Antibody Fv mutants against an ArsR family regulator

The target is an ArsR family transcriptional regulator from Hyphomonadaceae, possibly a single domain of it: MNDEIASSAFAALGHPNRIRVLRMLVRAGPDGLTVTSLRERLGVPATTFAHHLKALAEAKLVIQDKRGRELYSTANYPLIRDLASFLMVECCVDSACPPQIMETEKNLS

The starting Fv, numbered sequentially along each chain, with its residues marked VH or VL below to distinguish them from the target's: VH: EVKLEESGGGLVQPGGSMKLSCAASGFTFSDYFMNWVRQSPEKGLEWVAEIDPGGRPDAIYYAESVKERFTILRDDSKSSVYLQMNSLRAEDTGIYYCSRMETVDPILYYFAMDVWGAGTTVTVSS VL: DIQMTQSPTSLSASVGETVTITCRTSENVYDFLTWYQQKQGKSPQVLVYNADNLEDGVPSRFSGSGSGTQYSLKINSLQPEDFGTYYCQHTYGKTITFGGGTKLEIK

All structures and binding effects here are computed predictions, not measurements.

VH Glu50 (CDR-H2) forms a salt bridge with the target's Arg69, and VL Asp31 (CDR-L1) grazes Arg39. Is tyrosine in place of Glu50, with lysine in place of Asp31, favourable for binding?

Prediction: Unfavourable. The mutant has no reliable pose, so the starting design remains the baseline. Both mutations remove negative charge beside a target arginine, which probably weakens attraction.

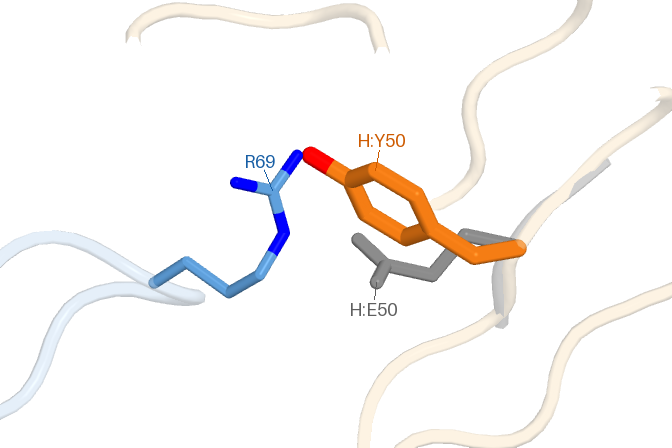
Tyrosine in place of VH Glu50, overlaid on the baseline pose near Arg69, with the old side chain gray, the new one orange and target residues blue. Each close-up shows one of several predicted models, with close polar atoms joined by dashes; the text counts only contacts that most of the models share.

VH Phe111 (CDR-H3) rests against Arg69; in CDR-L3, VL Tyr92 lies on Thr36 and VL Thr95 brushes Arg69. With arginine in place of Phe111, glutamine in place of Tyr92 and isoleucine in place of Thr95, which binds more tightly, mutant or baseline?

Prediction: The baseline. The mutant's placement is uncertain. It gives up two aromatic contacts and puts a positive charge near Arg69, either of which could hurt.

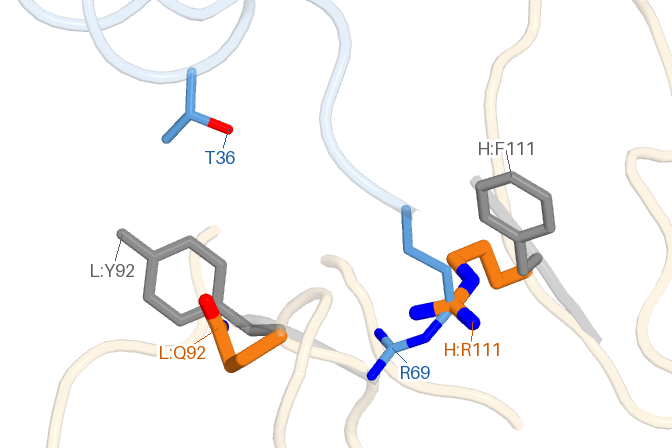
VL Gln92 and VH Arg111, overlaid near Thr36 and Arg69.

In CDR-H3, VH Leu108 covers helical Ala46, Phe49 and Ala50. VH Tyr109 contacts Lys66, Arg69, Glu70 and Leu71 and hydrogen-bonds to the Gly68 backbone. How do alanine in place of Leu108 and histidine in place of Tyr109 alter recognition?

Prediction: Recognition worsens, and no dependable pose emerges. The smaller side chains probably cannot fill the same space.

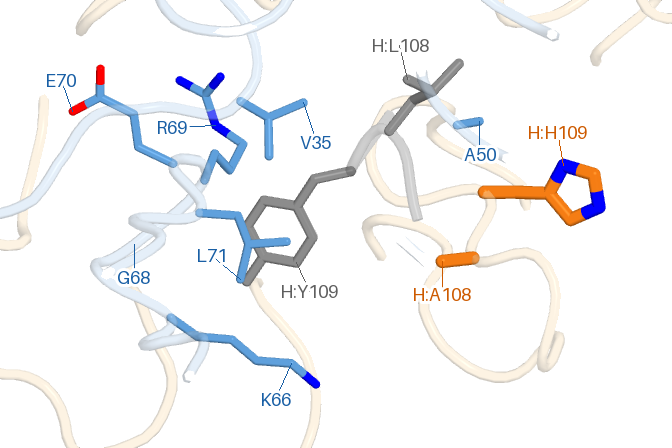
VH Ala108 and His109, overlaid near Ala50, Lys66, Arg69 and Leu71.

VH Leu108 sits on that nonpolar patch, and the backbone of VL Gly93 (CDR-L3) hydrogen-bonds to Arg69. With tryptophan in place of Leu108 and glutamine in place of Gly93, does binding match, exceed or fall short of the baseline?

Prediction: It falls short, with the complex poorly defined. Leucine may already be the size that fits, or position 93 may have no room for a side chain.

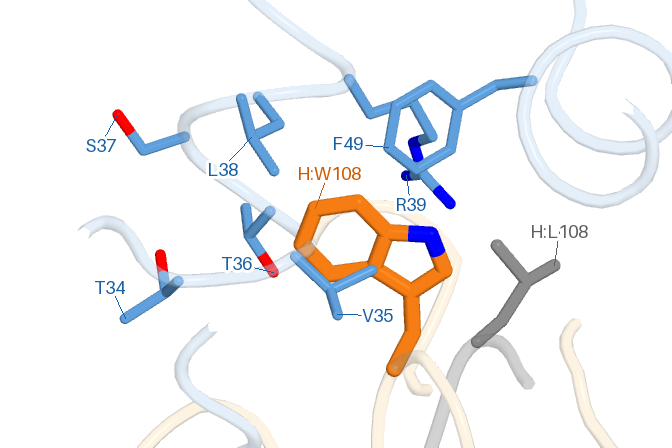
VH Trp108, overlaid near Val35, Arg39 and Phe49.

VH Phe29 (CDR-H1) and VH Thr103 (CDR-H3) make no lasting target contact, while VL Phe32 (CDR-L1) skims Thr36. Are leucine in place of Phe29, glutamate in place of Thr103 and tyrosine in place of Phe32 together favourable or unfavourable?

Prediction: Favourable, and this mutant becomes the baseline. Glu103 forms a salt bridge with Lys66, Tyr32 settles against Thr36, and Leu29 stays out of contact. Both new interactions plausibly help, though neither is tested alone.

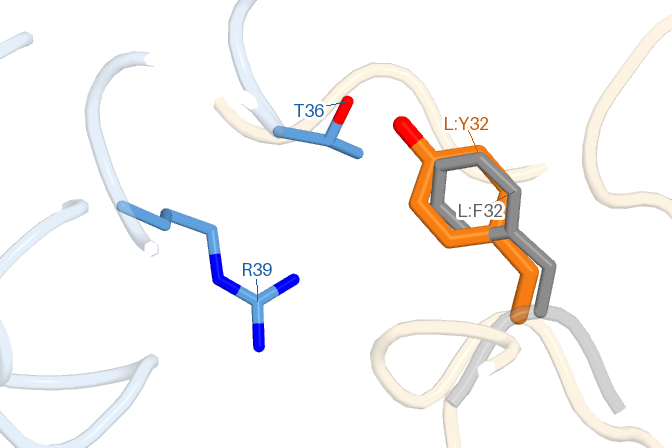
Tyrosine in place of VL Phe32, beside Thr36 and Arg39.

VH Phe33 (CDR-H1) lies against Gly68 and Arg69, VH Glu103 pairs with Lys66, and VL Tyr32 meets Thr36. Given lysine in place of Phe33, tyrosine in place of Glu103 and leucine in place of Tyr32, does mutant or baseline bind more tightly?

Prediction: The baseline, by far. The mutant cannot be placed with confidence. Likely costs include the missing salt bridge and a lysine facing Arg69.

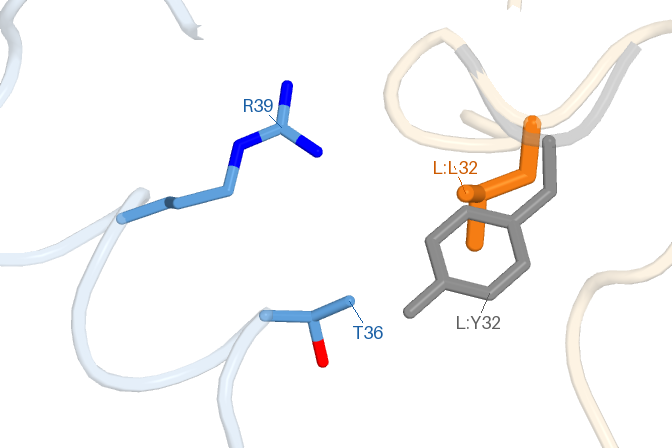
VL Leu32, overlaid near Thr36 and Arg39.

In CDR-H3, VH Ile107 contacts Ala50 and Lys54, and VH Tyr110 hydrogen-bonds to Arg39. The backbone of VL Thr91 (CDR-L3) bonds to Arg69. What happens to recognition with valine in place of Ile107, lysine in place of Tyr110 and glycine in place of Thr91?

Prediction: It worsens greatly, leaving no trustworthy pose. Lysine may repel Arg39, valine offers less surface, and glycine may loosen the loop.

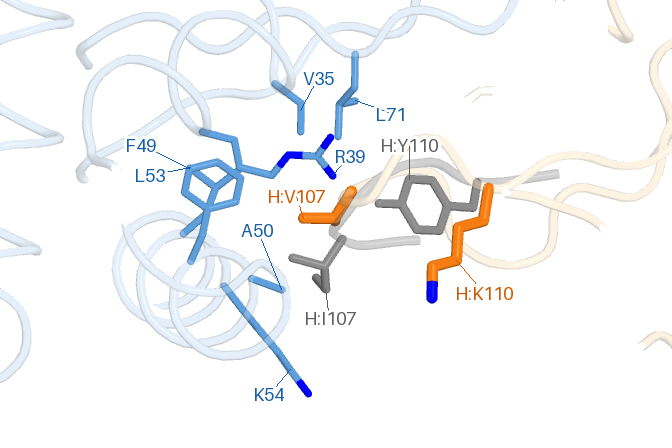
VH Val107 and Lys110, with Arg39, Ala50 and Lys54.

In the present baseline VL Asp31 forms a salt bridge with Arg39, while VH Phe33 and VL Gly93 both meet Arg69. Is baseline binding retained with valine in place of Phe33, leucine in place of Asp31 and asparagine in place of Gly93?

Prediction: It falls far short, and the docking is unresolved. Losing the ring, the charge or glycine's compactness could each be responsible.

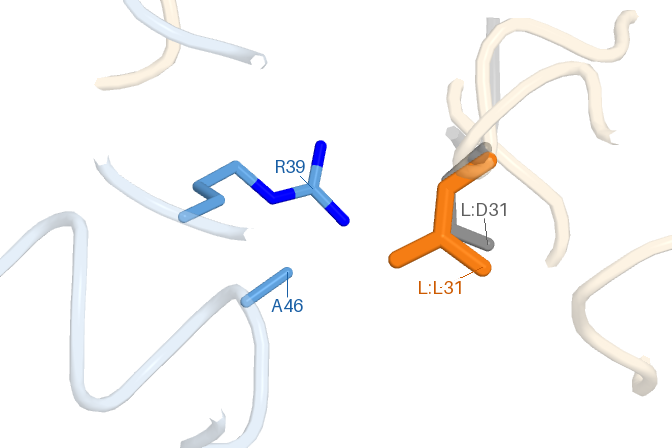
VL Leu31, overlaid near Arg39 and Ala46.

VH Arg56 (CDR-H2) only brushes Lys66 and Gly68, whereas VH Phe111 presses on Arg69. Is threonine in place of Arg56, with glycine in place of Phe111, favourable or unfavourable?

Prediction: Strongly unfavourable, with no convincing pose. Phe111 is the likelier loss, since an aromatic ring can support arginine's flat charged group and glycine cannot.

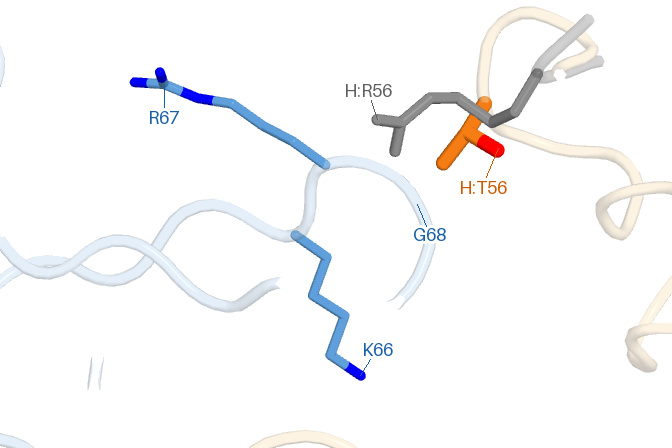
VH Thr56, overlaid near Lys66, Arg67 and Gly68.

VH Pro106 (CDR-H3) grazes Leu71. VL Tyr30 (CDR-L1) lies on Thr36 and hydrogen-bonds to Glu40 and, through its backbone, to Arg39. With aspartate in place of Pro106 and tryptophan in place of Tyr30, which binds more tightly, mutant or baseline?

Prediction: The mutant, which is carried forward. Trp30 spreads across Thr36, Arg39 and Glu40 and keeps the backbone bond, while Asp106 remains marginal. The broader ring may outweigh two lost hydrogen bonds, its own position's to Glu40 and that of VH Tyr110 to Arg39.

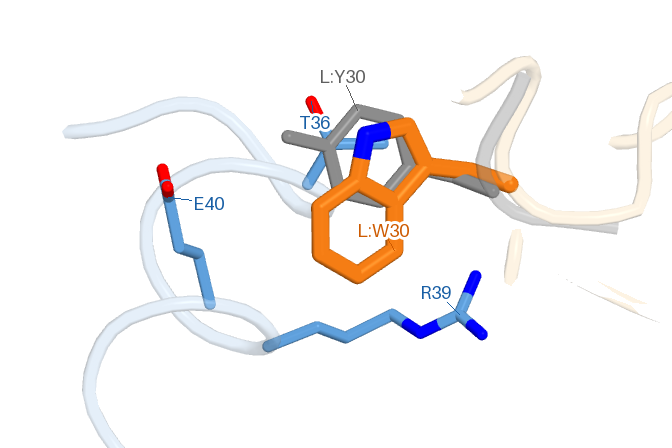
Tryptophan in place of VL Tyr30, with Thr36, Arg39 and Glu40.

VH Phe33 covers Gly68 and Arg69, and VL Trp30 spans Thr36, Arg39 and Glu40. How do leucine in place of Phe33 and tyrosine in place of Trp30 alter recognition?

Prediction: Recognition worsens. Leu33 reaches only Gly68, and Tyr30 packs only against Glu40, though its backbone bond survives. VH Asp52 gains a hydrogen bond to the Gly68 backbone, VH Arg56 meets Arg67, and VH Tyr110 regains Arg39, but these apparently cannot replace the lost aromatic coverage.

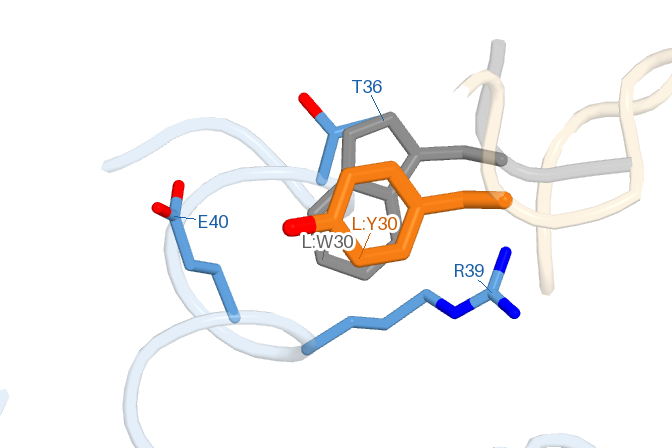
Tyrosine in place of VL Trp30, with Thr36, Arg39 and Glu40.

VH Phe33 sits on Gly68 and Arg69, and VL Tyr92 on Thr36. With serine in place of Phe33 and phenylalanine in place of Tyr92, does binding match, exceed or fall short of the baseline?

Prediction: It falls far short. Phe92 still lies on Thr36, but Ser33 loses steady contact, making it the likelier cause. Gains from VH Asp52 to Gly68, VH Tyr110 to Arg39 and the VL Lys94 backbone to Arg69 do not compensate.

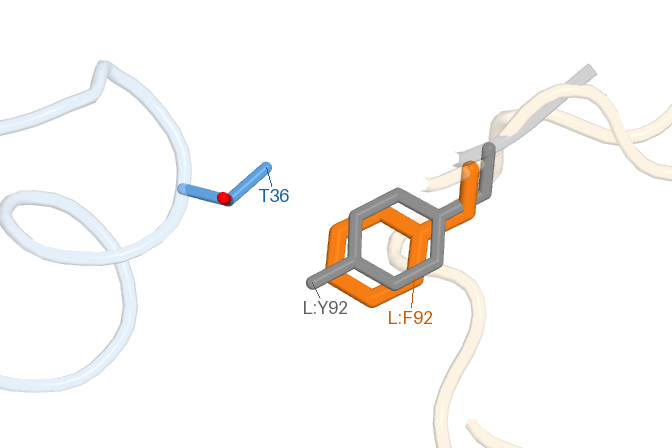
Phenylalanine in place of VL Tyr92, beside Thr36.

VH Val104 (CDR-H3) has no stable target contact, and VL Thr95 skims Arg69. Is threonine in place of Val104, with isoleucine in place of Thr95, favourable or unfavourable?

Prediction: Favourable, and both are kept. Neither gains a contact itself, but VH Ile107 now reaches Leu53, VH Tyr110 bonds to Arg39, and the VL Lys94 backbone bonds to Arg69. The effect may be indirect, through loop shape. Ile95 was therefore probably not what hurt the earlier mutant containing it.

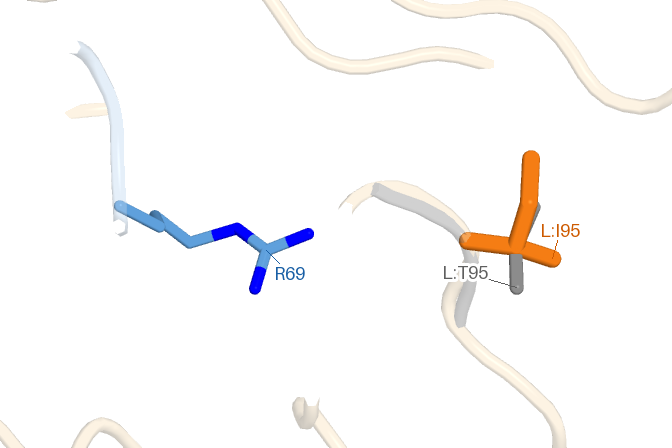
Isoleucine in place of VL Thr95, near Arg69.

VH Arg56 brushes Lys66 and Arg67, while VH Tyr109 lies along Lys66 and Gly68 through Leu71. Given tyrosine in place of Arg56 and aspartate in place of Tyr109, does mutant or baseline bind more tightly?

Prediction: The baseline, by a wide margin. The mutant's pose is doubtful. Like histidine before it, aspartate probably lacks tyrosine's reach, and it may also repel Glu70.

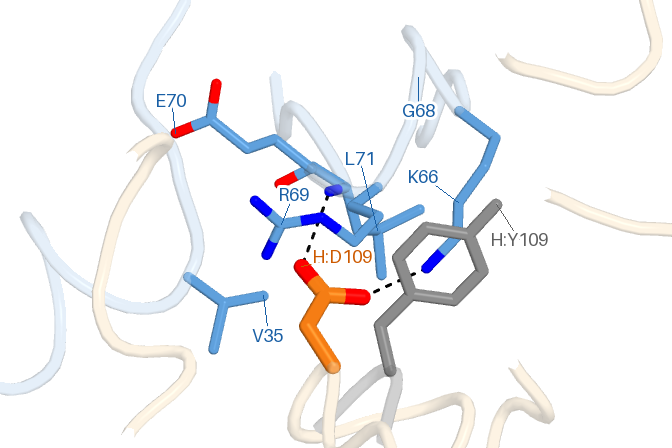
Aspartate in place of VH Tyr109, with Lys66, Arg69, Glu70 and Leu71.

VH Asp52 (CDR-H2) grazes Gly68, and VH Asp106 grazes Leu71. How do glutamine in place of Asp52 and proline in place of Asp106 alter recognition?

Prediction: Recognition improves, and both are kept. The two residues stay peripheral, while VL Tyr92 gains a hydrogen bond to Thr36; their own contacts do not explain the gain. Proline's return suggests that Asp106 was not essential to the earlier improvement.

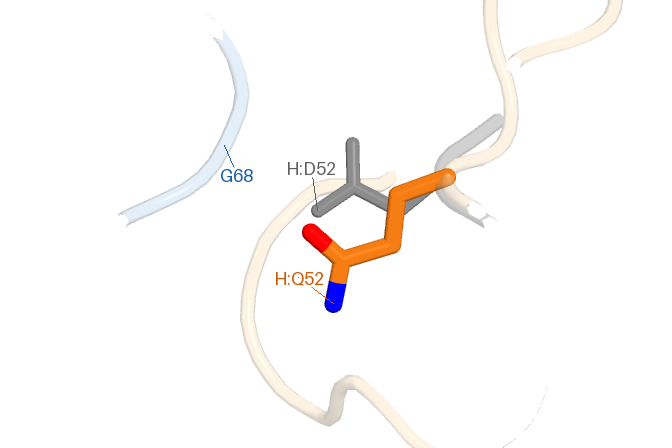
Glutamine in place of VH Asp52, near Gly68.

This mutant is the best overall, with a confidently modelled interface and far better predicted binding than the start. It carries VH Leu29, Gln52, Glu103 and Thr104, and VL Trp30, Tyr32 and Ile95: VH: EVKLEESGGGLVQPGGSMKLSCAASGFTLSDYFMNWVRQSPEKGLEWVAEIQPGGRPDAIYYAESVKERFTILRDDSKSSVYLQMNSLRAEDTGIYYCSRMEETDPILYYFAMDVWGAGTTVTVSS VL: DIQMTQSPTSLSASVGETVTITCRTSENVWDYLTWYQQKQGKSPQVLVYNADNLEDGVPSRFSGSGSGTQYSLKINSLQPEDFGTYYCQHTYGKIITFGGGTKLEIK

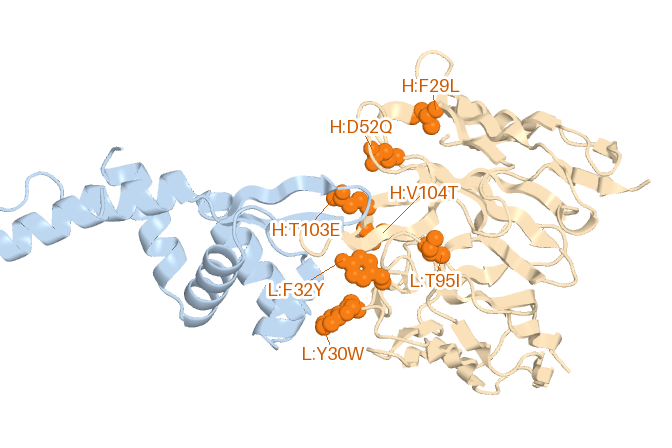
The final complex, target pale blue and binder pale orange, with side chains that differ from the start as orange spheres.

What does this target want from a binder? The predictions favour enclosing its Arg69 with an acid at VH 50, aromatic rings at VH 33, 109 and 111, VL Ile96, and backbone hydrogen bonds from VL 91, 93 and 94. They favour an acid at VH 103 for Lys66, and medium-sized nonpolar side chains at VH 107 and 108 for the helix from Ala46 to Lys54. Around Thr36, Arg39 and Glu40, they favour tryptophan at VL 30 and tyrosines at VL 32, VL 92 and VH 110.

They argue against positive charges facing the target's arginines, removing the acid at VL 31, shrinking the contacting rings, resizing VH Leu108 or adding a side chain at VL Gly93. Because every mutant combines mutations, each preference remains an inference.